The target was a DsrE family protein from a Nitrospirota bacterium.

Target sequence: MAAYLILISSAPDTKNFNRVFYTAGSLREDKNDVSLFFIQDGVRAAIDSDWPTKRELDKLINSGVKCYALDEDLRLRGFEKSILLSEIIPAGYNELVELMAAEGVSTLGAF

Starting nanobody (VHH), numbered sequentially along the chain: QVQLVESGGGLVQAGGSLRLSCGASGTTSPFFFSGWYRQASGKQRELVASILSDVFRKYADSVKGRFTISRDNAKNTVYLQMNSLKPEDTAVYYCKAILPEDDELYTYWGQGTQVTVSS

The predicted pose of the binder on its target:
Amino acid sequence: MAAYLILISSAPDTKNFNRVFYTAGSLREDKNDVSLFFIQDGVRAAIDSDWPTKRELDKLINSGVKCYALDEDLRLRGFEKSILLSEIIPAGYNELVELMAAEGVSTLGAF
Amino acid sequence: QVQLVESGGGLVQAGGSLRLSCGASGTTSPFFFSGWYRQASGKQRELVASILSDVFRKYADSVKGRFTISRDNAKNTVYLQMNSLKPEDTAVYYCKAILPEDDELYTYWGQGTQVTVSS
Repeated sequence: MAAYLILISSAPDTKNFNRVFYTAGSLREDKNDVSLFFIQDGVRAAIDSDWPTKRELDKLINSGVKCYALDEDLRLRGFEKSILLSEIIPAGYNELVELMAAEGVSTLGAF
Repeated sequence: QVQLVESGGGLVQAGGSLRLSCGASGTTSPFFFSGWYRQASGKQRELVASILSDVFRKYADSVKGRFTISRDNAKNTVYLQMNSLKPEDTAVYYCKAILPEDDELYTYWGQGTQVTVSS
């Protein structure tokens, strides 16, 4: 069992978003600890409940995947915390670096 | 094949300075994340300093004000400037880097460089 942090910078239902999303599912099926961290345009996954594959995100969260969204990228896009999906943990650069720097954590992602 | 190579370690008297370098070979991609870790004999490896792209630097409390992490994109190199060194800074220092390759991120570690601070 290993721990992974997966960064997602592409908007929901884009090719790169879906590819990283499938990677997260595969790692979770192998019983690894998985965290998703939405950055840049990926933060739209944290506020947009109508995108077509949202149900697959719900499955990942229900399986134990923790989901974060970068505060700076939410703020830059004018998204208030009040519209953030309740399952998503807002986090800043300090928290992102702590997750990336943690012992035993591999960082993956697609840009 | 990407490899990280640390250099700049050595023996120095307390109060002195050293600059560690971590160069990436086998790639032209810029560092997305890089960090310096250290492991003293008999202790767990700890994060000393990290830099996320060009936007955020973080330091362990024990080195704040004495150590500075920086990068040189033209040389694809990350530095740790260590000033006012103390005997408790003695450790093997490791470089960790996360680099993009073909739209994916990959994690690499260096082999480590010894820093010894004498009284």

All structures and binding effects described here were computed, and only experiments could confirm them.

The first mutant carried F33R in the binder's CDR1, where F33 had packed against M100 and A101 on a target helix. Computed binding went down sharply. No reliable pose emerged, probably because a charged arginine suited this nonpolar patch poorly.

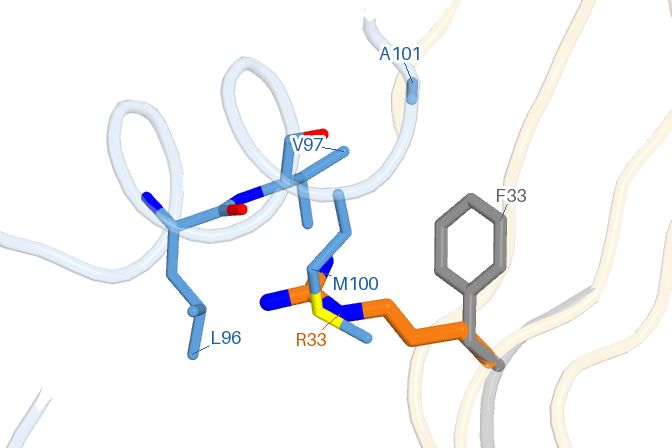
F33R overlaid on the parent pose near target M100 and A101, with the old side chain gray, the new one orange and target residues blue. Throughout, dashed lines are the polar contacts of just the one model drawn; the text follows the consensus of the predictions, so the two can differ.

K96V and D103T changed CDR3. K96 had hydrogen-bonded to the backbone of target M100, and D103 had paired backbone to backbone with target F111. Computed binding went far down, and the pose was uncertain. Valine cannot make lysine's side-chain hydrogen bond, though either substitution could have been responsible.

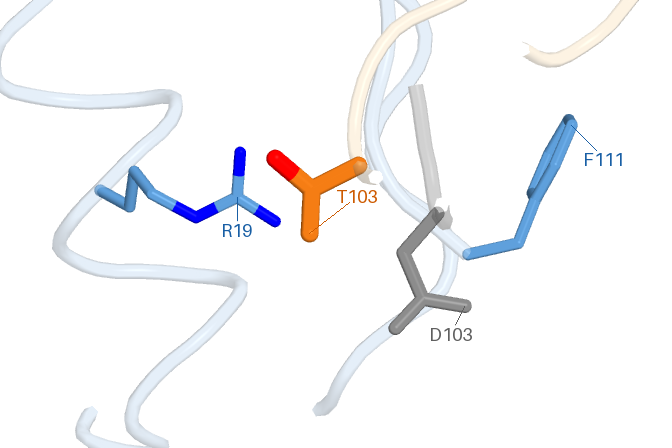
D103T overlaid on the parent pose near target R19 and F111.

The next mutant combined K96R and D103F, at the same two positions, with T107L, where the binder's threonine had only grazed the target's own T107. Computed binding went down steeply. There was no dependable pose, although arginine can still donate hydrogen bonds; three larger side chains may have crowded the site.

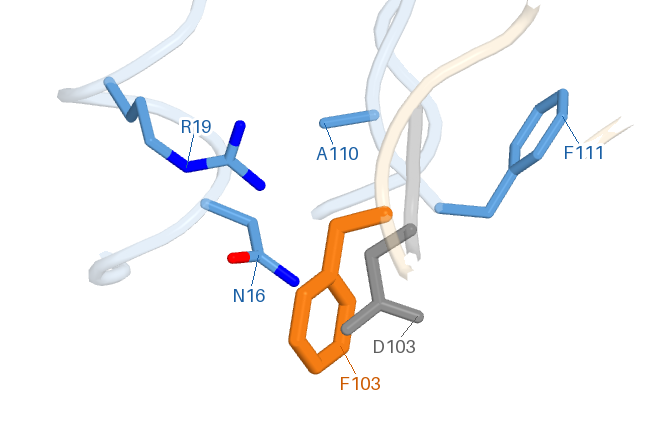
D103F overlaid on the parent pose near target R19, A110 and F111.

F56M in CDR2 came with K96Y and T107Y. F56 had rested on target Y93, N94 and V97, while K96 had bonded to the target backbone and binder T107 had made little contact. A large drop in computed binding followed. The model could not place this mutant confidently, leaving the cause unresolved.

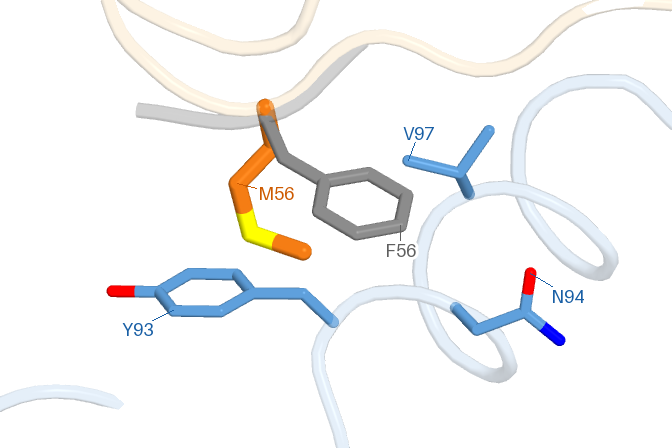
F56M overlaid on the parent pose near target Y93, N94 and V97.

Y106R and T107I altered neighboring CDR3 residues, the first without a steady target contact and the second with only a glancing one. Computed binding went down heavily, with no trustworthy pose. The sparse original contacts did not explain so large a loss.

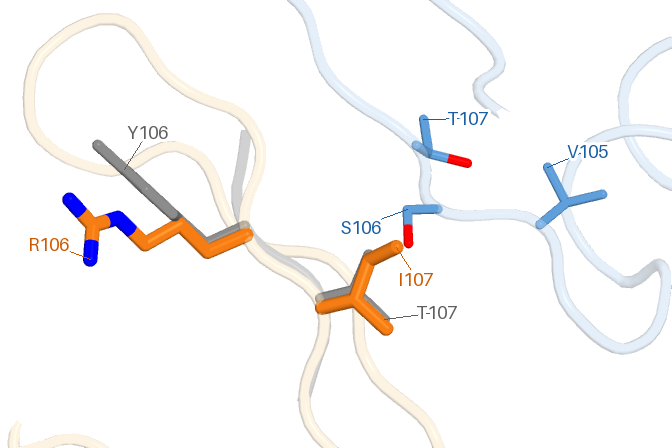
Y106R and T107I overlaid on the parent pose near target V105, S106 and T107.

F32L was paired with D103L. In CDR1, F32 had packed against target L7, M100 and F111, and D103 had bonded to that same F111 through its backbone. Computed binding went down. The pose was unreliable, so the effects of a smaller side chain at 32 and a nonpolar one at 103 could not be separated.

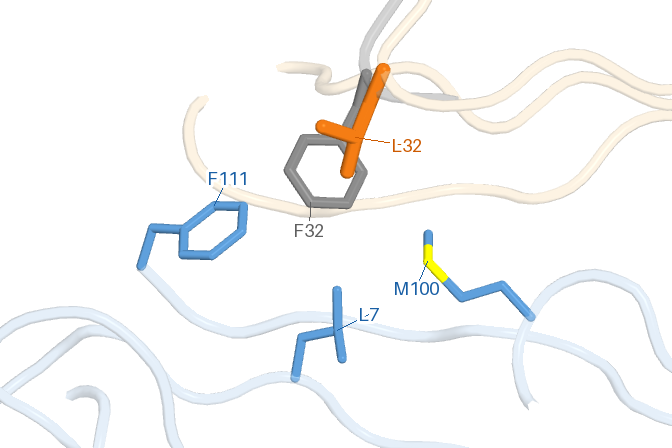
F32L near target L7, M100 and F111.

F32E and F33V replaced the two phenylalanines around target M100, alongside K58H in CDR2. K58 had hydrogen-bonded to target N94, packed on V97 and formed a salt bridge with E98. Computed binding went a long way down. No convincing pose was found, plausibly because glutamate brought charge to a nonpolar patch while histidine lacked lysine's reach and dependable charge.

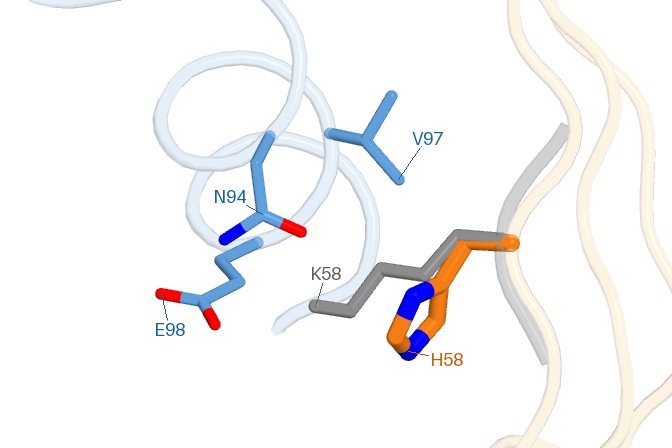
K58H overlaid on the parent pose near target N94, V97 and E98.

T107N alone changed the CDR3 threonine that had brushed target T107. Computed binding went up. The asparagine packed against that strand residue and hydrogen-bonded to its backbone, suggesting that an amide could reach a partner the shorter threonine had missed. Binder R45 also gained a salt bridge with target E103, and binder P100 met target F111. This mutant became the parent sequence.

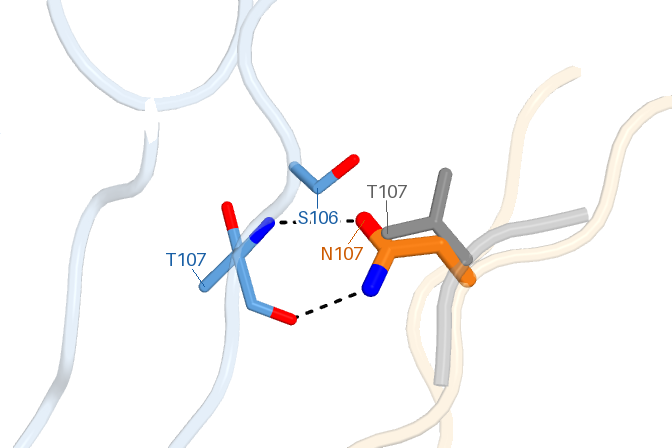
T107N near target S106 and T107.

K58N, I98Y and N107Y came next. K58 had engaged target N94, V97 and E98, I98 in CDR3 had packed on target T107, and N107 had bonded to that residue's backbone. Computed binding went down markedly, leaving no credible pose. Removing both the lysine's charge and the amide at 107 was a likely cause.

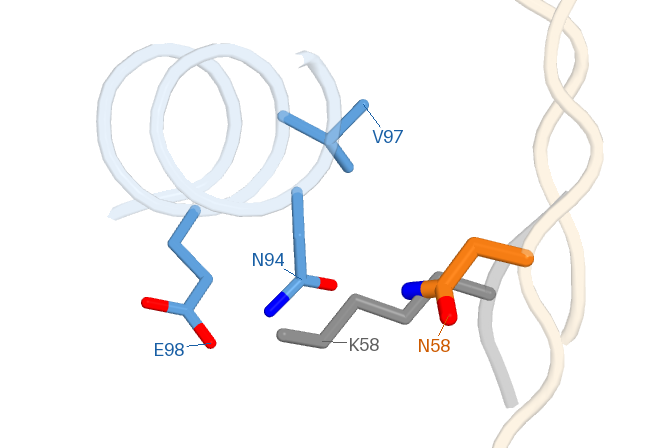
K58N near target N94, V97 and E98.

F56Y was combined with D103G. F56 had lain against target Y93, N94 and V97, and D103 had made backbone hydrogen bonds with target R19 and F111. Computed binding went up. Tyrosine kept all three contacts, while glycine kept only the F111 bond. Binder K96 gained a bond to the backbone of target V105, N107 reached target S106, and P100 left target F111. Glycine's flexibility may have let CDR3 settle, but neither substitution was tested alone. Both entered the parent sequence.

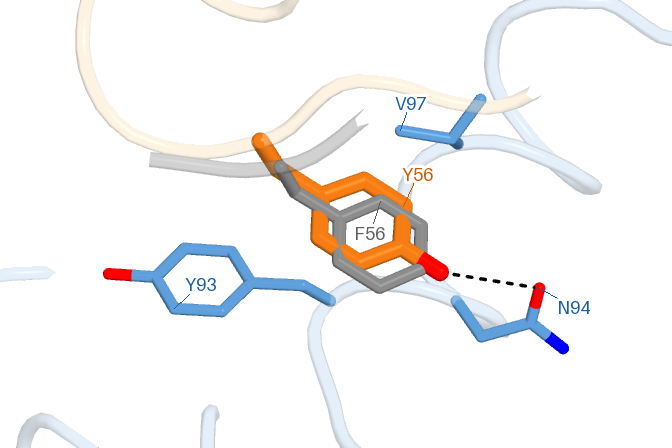
F56Y near target Y93, N94 and V97.

Another mutant carried S53Q and V55I in CDR2 and Y106E in CDR3. Only V55 had held a steady contact, with target Y93. Here computed binding went up. I55 still packed on Y93, and Q53 and E106 had no regular partners, so the contacts offered no clear explanation. All three were carried forward into the parent sequence.

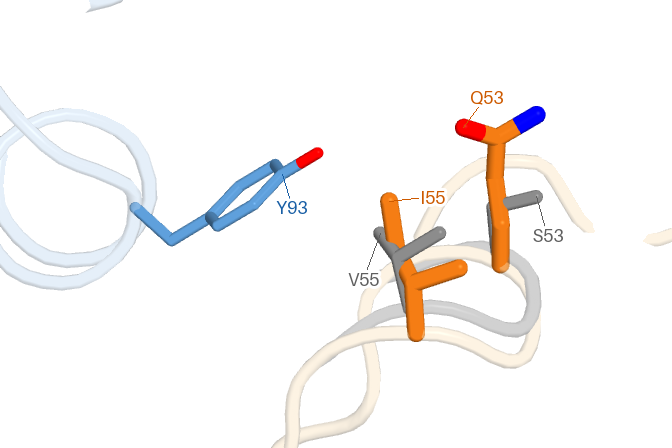
V55I and S53Q near target Y93.

T28D, F32L and S34A all lay in CDR1, and of the three old residues only F32 had consistently touched the target, at L7, M100 and F111. Computed binding stayed about level. L32 kept only target M100, but binder I98 picked up M100 and binder L105 picked up target L7, perhaps compensating. The parent sequence was retained.

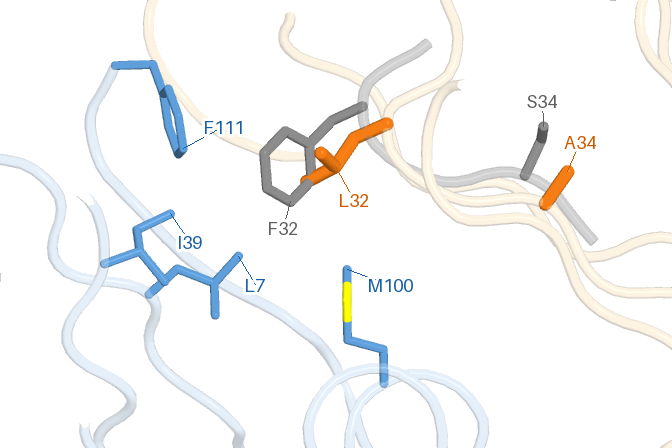
F32L and S34A near target L7, M100 and F111.

I98L and E104A changed CDR3, where I98 had packed on target T107 and E104 had formed a salt bridge with target R19. Computed binding went down sharply. The pose could not be trusted. Losing the charge pair was a plausible reason, although leucine's different branching may also have mattered.

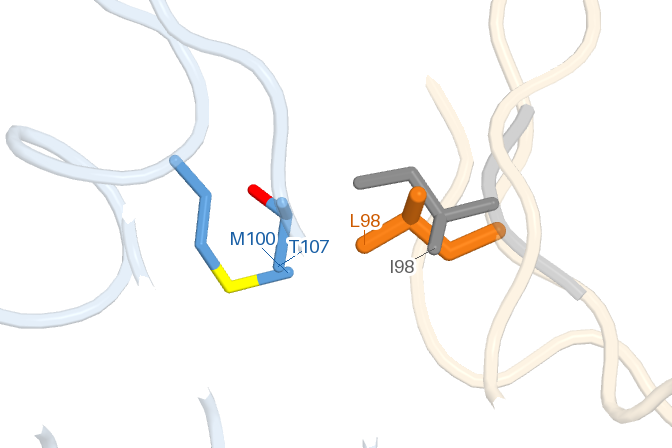
I98L near target M100 and T107.

L52I and Y56W altered CDR2 along the target helix, where L52 had covered Y93, L96, V97 and M100, and Y56 had covered Y93, N94 and V97. Computed binding went down. I52 lost target M100, W56 kept only target Y93, and N107 left target S106. Both new shapes appeared to fit the helix less well, despite added contacts from binder F32 to target I39 and binder L105 to target L7.

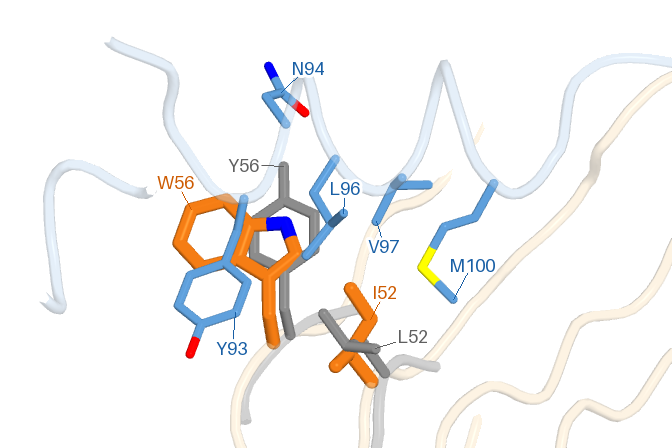
L52I and Y56W near target Y93, N94, L96, V97 and M100.

S29A and S34A, at CDR1 positions without steady contacts, accompanied F32L, which replaced the ring against target L7, M100 and F111. Computed binding was essentially unchanged, and the parent sequence stood. L32 again touched only target M100, while I98 gained M100 and N107 packed on target T107. Leucine thus seemed tolerable here, hinting that D103L or the older background had contributed to the drop in the F32L/D103L mutant.

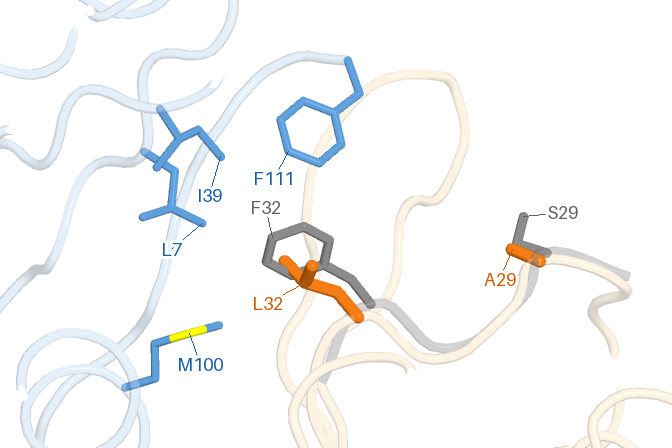
F32L and S29A near target L7, M100 and F111.

F32G and L52F changed two residues that had shared target M100, with F32 also touching target L7 and F111, and L52 touching target Y93, L96 and V97. Computed binding went far down. G32 had no steady contact, while F52 kept all four of leucine's partners. A few contacts formed elsewhere, but binder Y37 stopped packing on target A101, I55 left target Y93, and K58 lost its bond to target N94. An empty pocket at 32, extra bulk at 52, or both may have shifted the binder.

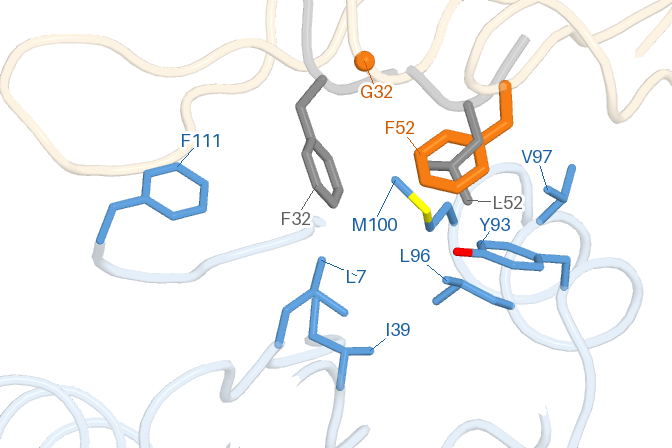
L52F and F32G near target L7, Y93, V97, M100 and F111.

L105E alone replaced a CDR3 leucine that had packed on target L108, G109 and F111 and paired with the backbone of G109. Computed binding went down steeply. No reliable pose remained, most likely because burying a carboxylate among nonpolar groups is costly.

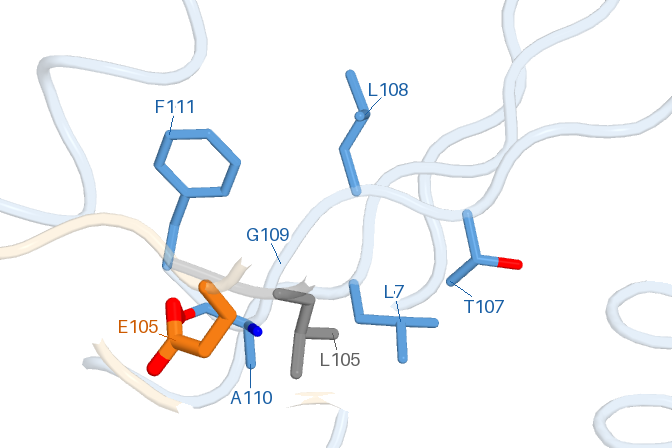
L105E near target L108, G109 and F111.

F32W came with the reversion I55V. F32 had contacted target L7, M100 and F111, and I55 had contacted target Y93. Computed binding went down. Both new residues kept those partners, but binder Y37 and K96 lost their bonds to the backbone of target A101 and M100, respectively, and R45 lost its salt bridge with target E103. The larger ring may have pushed the surfaces apart, though the reversion could have contributed.

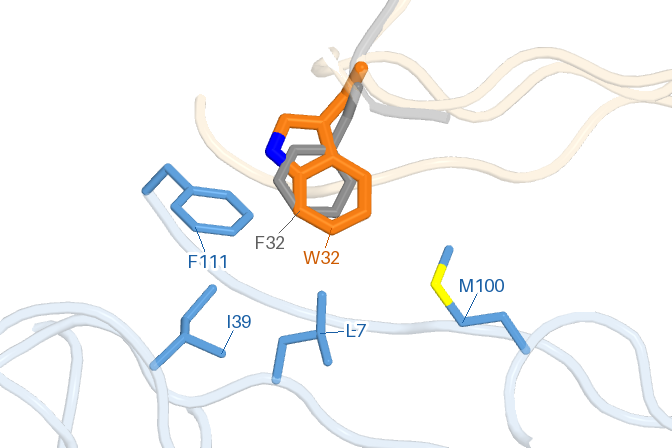
F32W near target L7, M100 and F111.

Y56R and G103S replaced the tyrosine on target Y93, N94 and V97 and the glycine bonded to target F111. The result was a large drop in computed binding. S103 kept the backbone bond, but R56 lost target N94, and K58 lost its hydrogen bond to N94 while gaining packing on target E98. A second positive charge near K58 may have unsettled this patch, although serine's share was unknown.

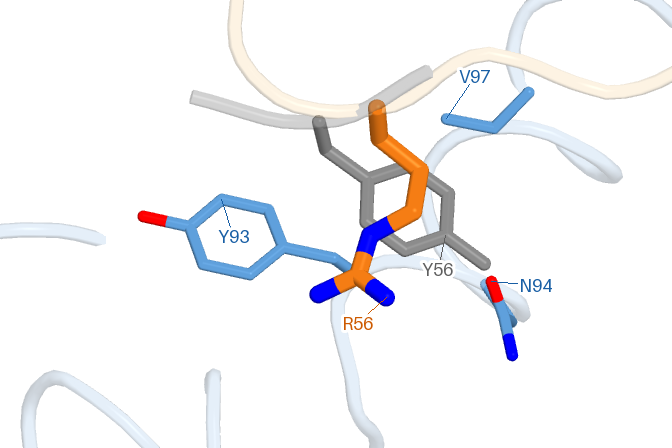
Y56R near target Y93, N94 and V97.

The best design carried S53Q, V55I, F56Y, D103G, Y106E and T107N. Its computed binding was far above that of the starting nanobody, and its interface was predicted with moderate confidence.

Final sequence: QVQLVESGGGLVQAGGSLRLSCGASGTTSPFFFSGWYRQASGKQRELVASILQDIYRKYADSVKGRFTISRDNAKNTVYLQMNSLKPEDTAVYYCKAILPEDGELENYWGQGTQVTVSS

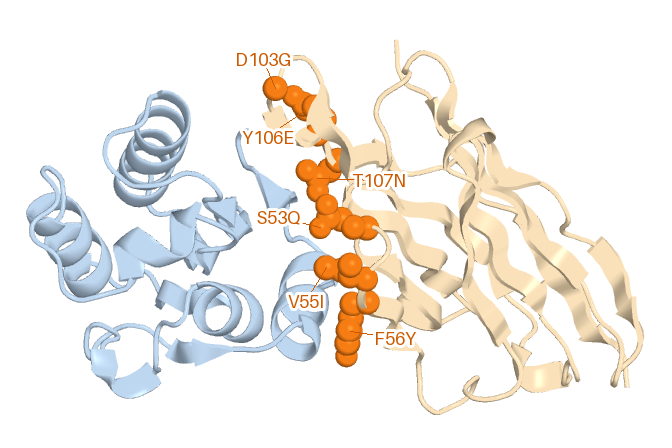
The final complex, with the target pale blue, the binder pale orange and side chains that differ from the start shown as orange spheres.

Overall, the predictions favored nonpolar cover of the target helix from Y93 to A101, supplied by binder F33, L47, L52, I55 and Y56. Binder position 32, facing target L7, M100 and F111, took phenylalanine or leucine. Along the target's last strand and tail, the best design used nonpolar I98 and L105, an amide at 107 for backbone hydrogen bonding, and a flexible glycine at 103. Around these, binder Y37 and K96 bonded to the target backbone, and binder R45, K58 and E104 paired with the opposite charges of target E103, E98 and R19.

The predictions most clearly disfavored the charged substitutions F33R and L105E in the nonpolar patches. Less certainly, since these changes came in combinations, they argued against glycine, glutamate or tryptophan at binder position 32, reshaping L52, tryptophan or arginine at 56, and replacing K58, K96 or E104.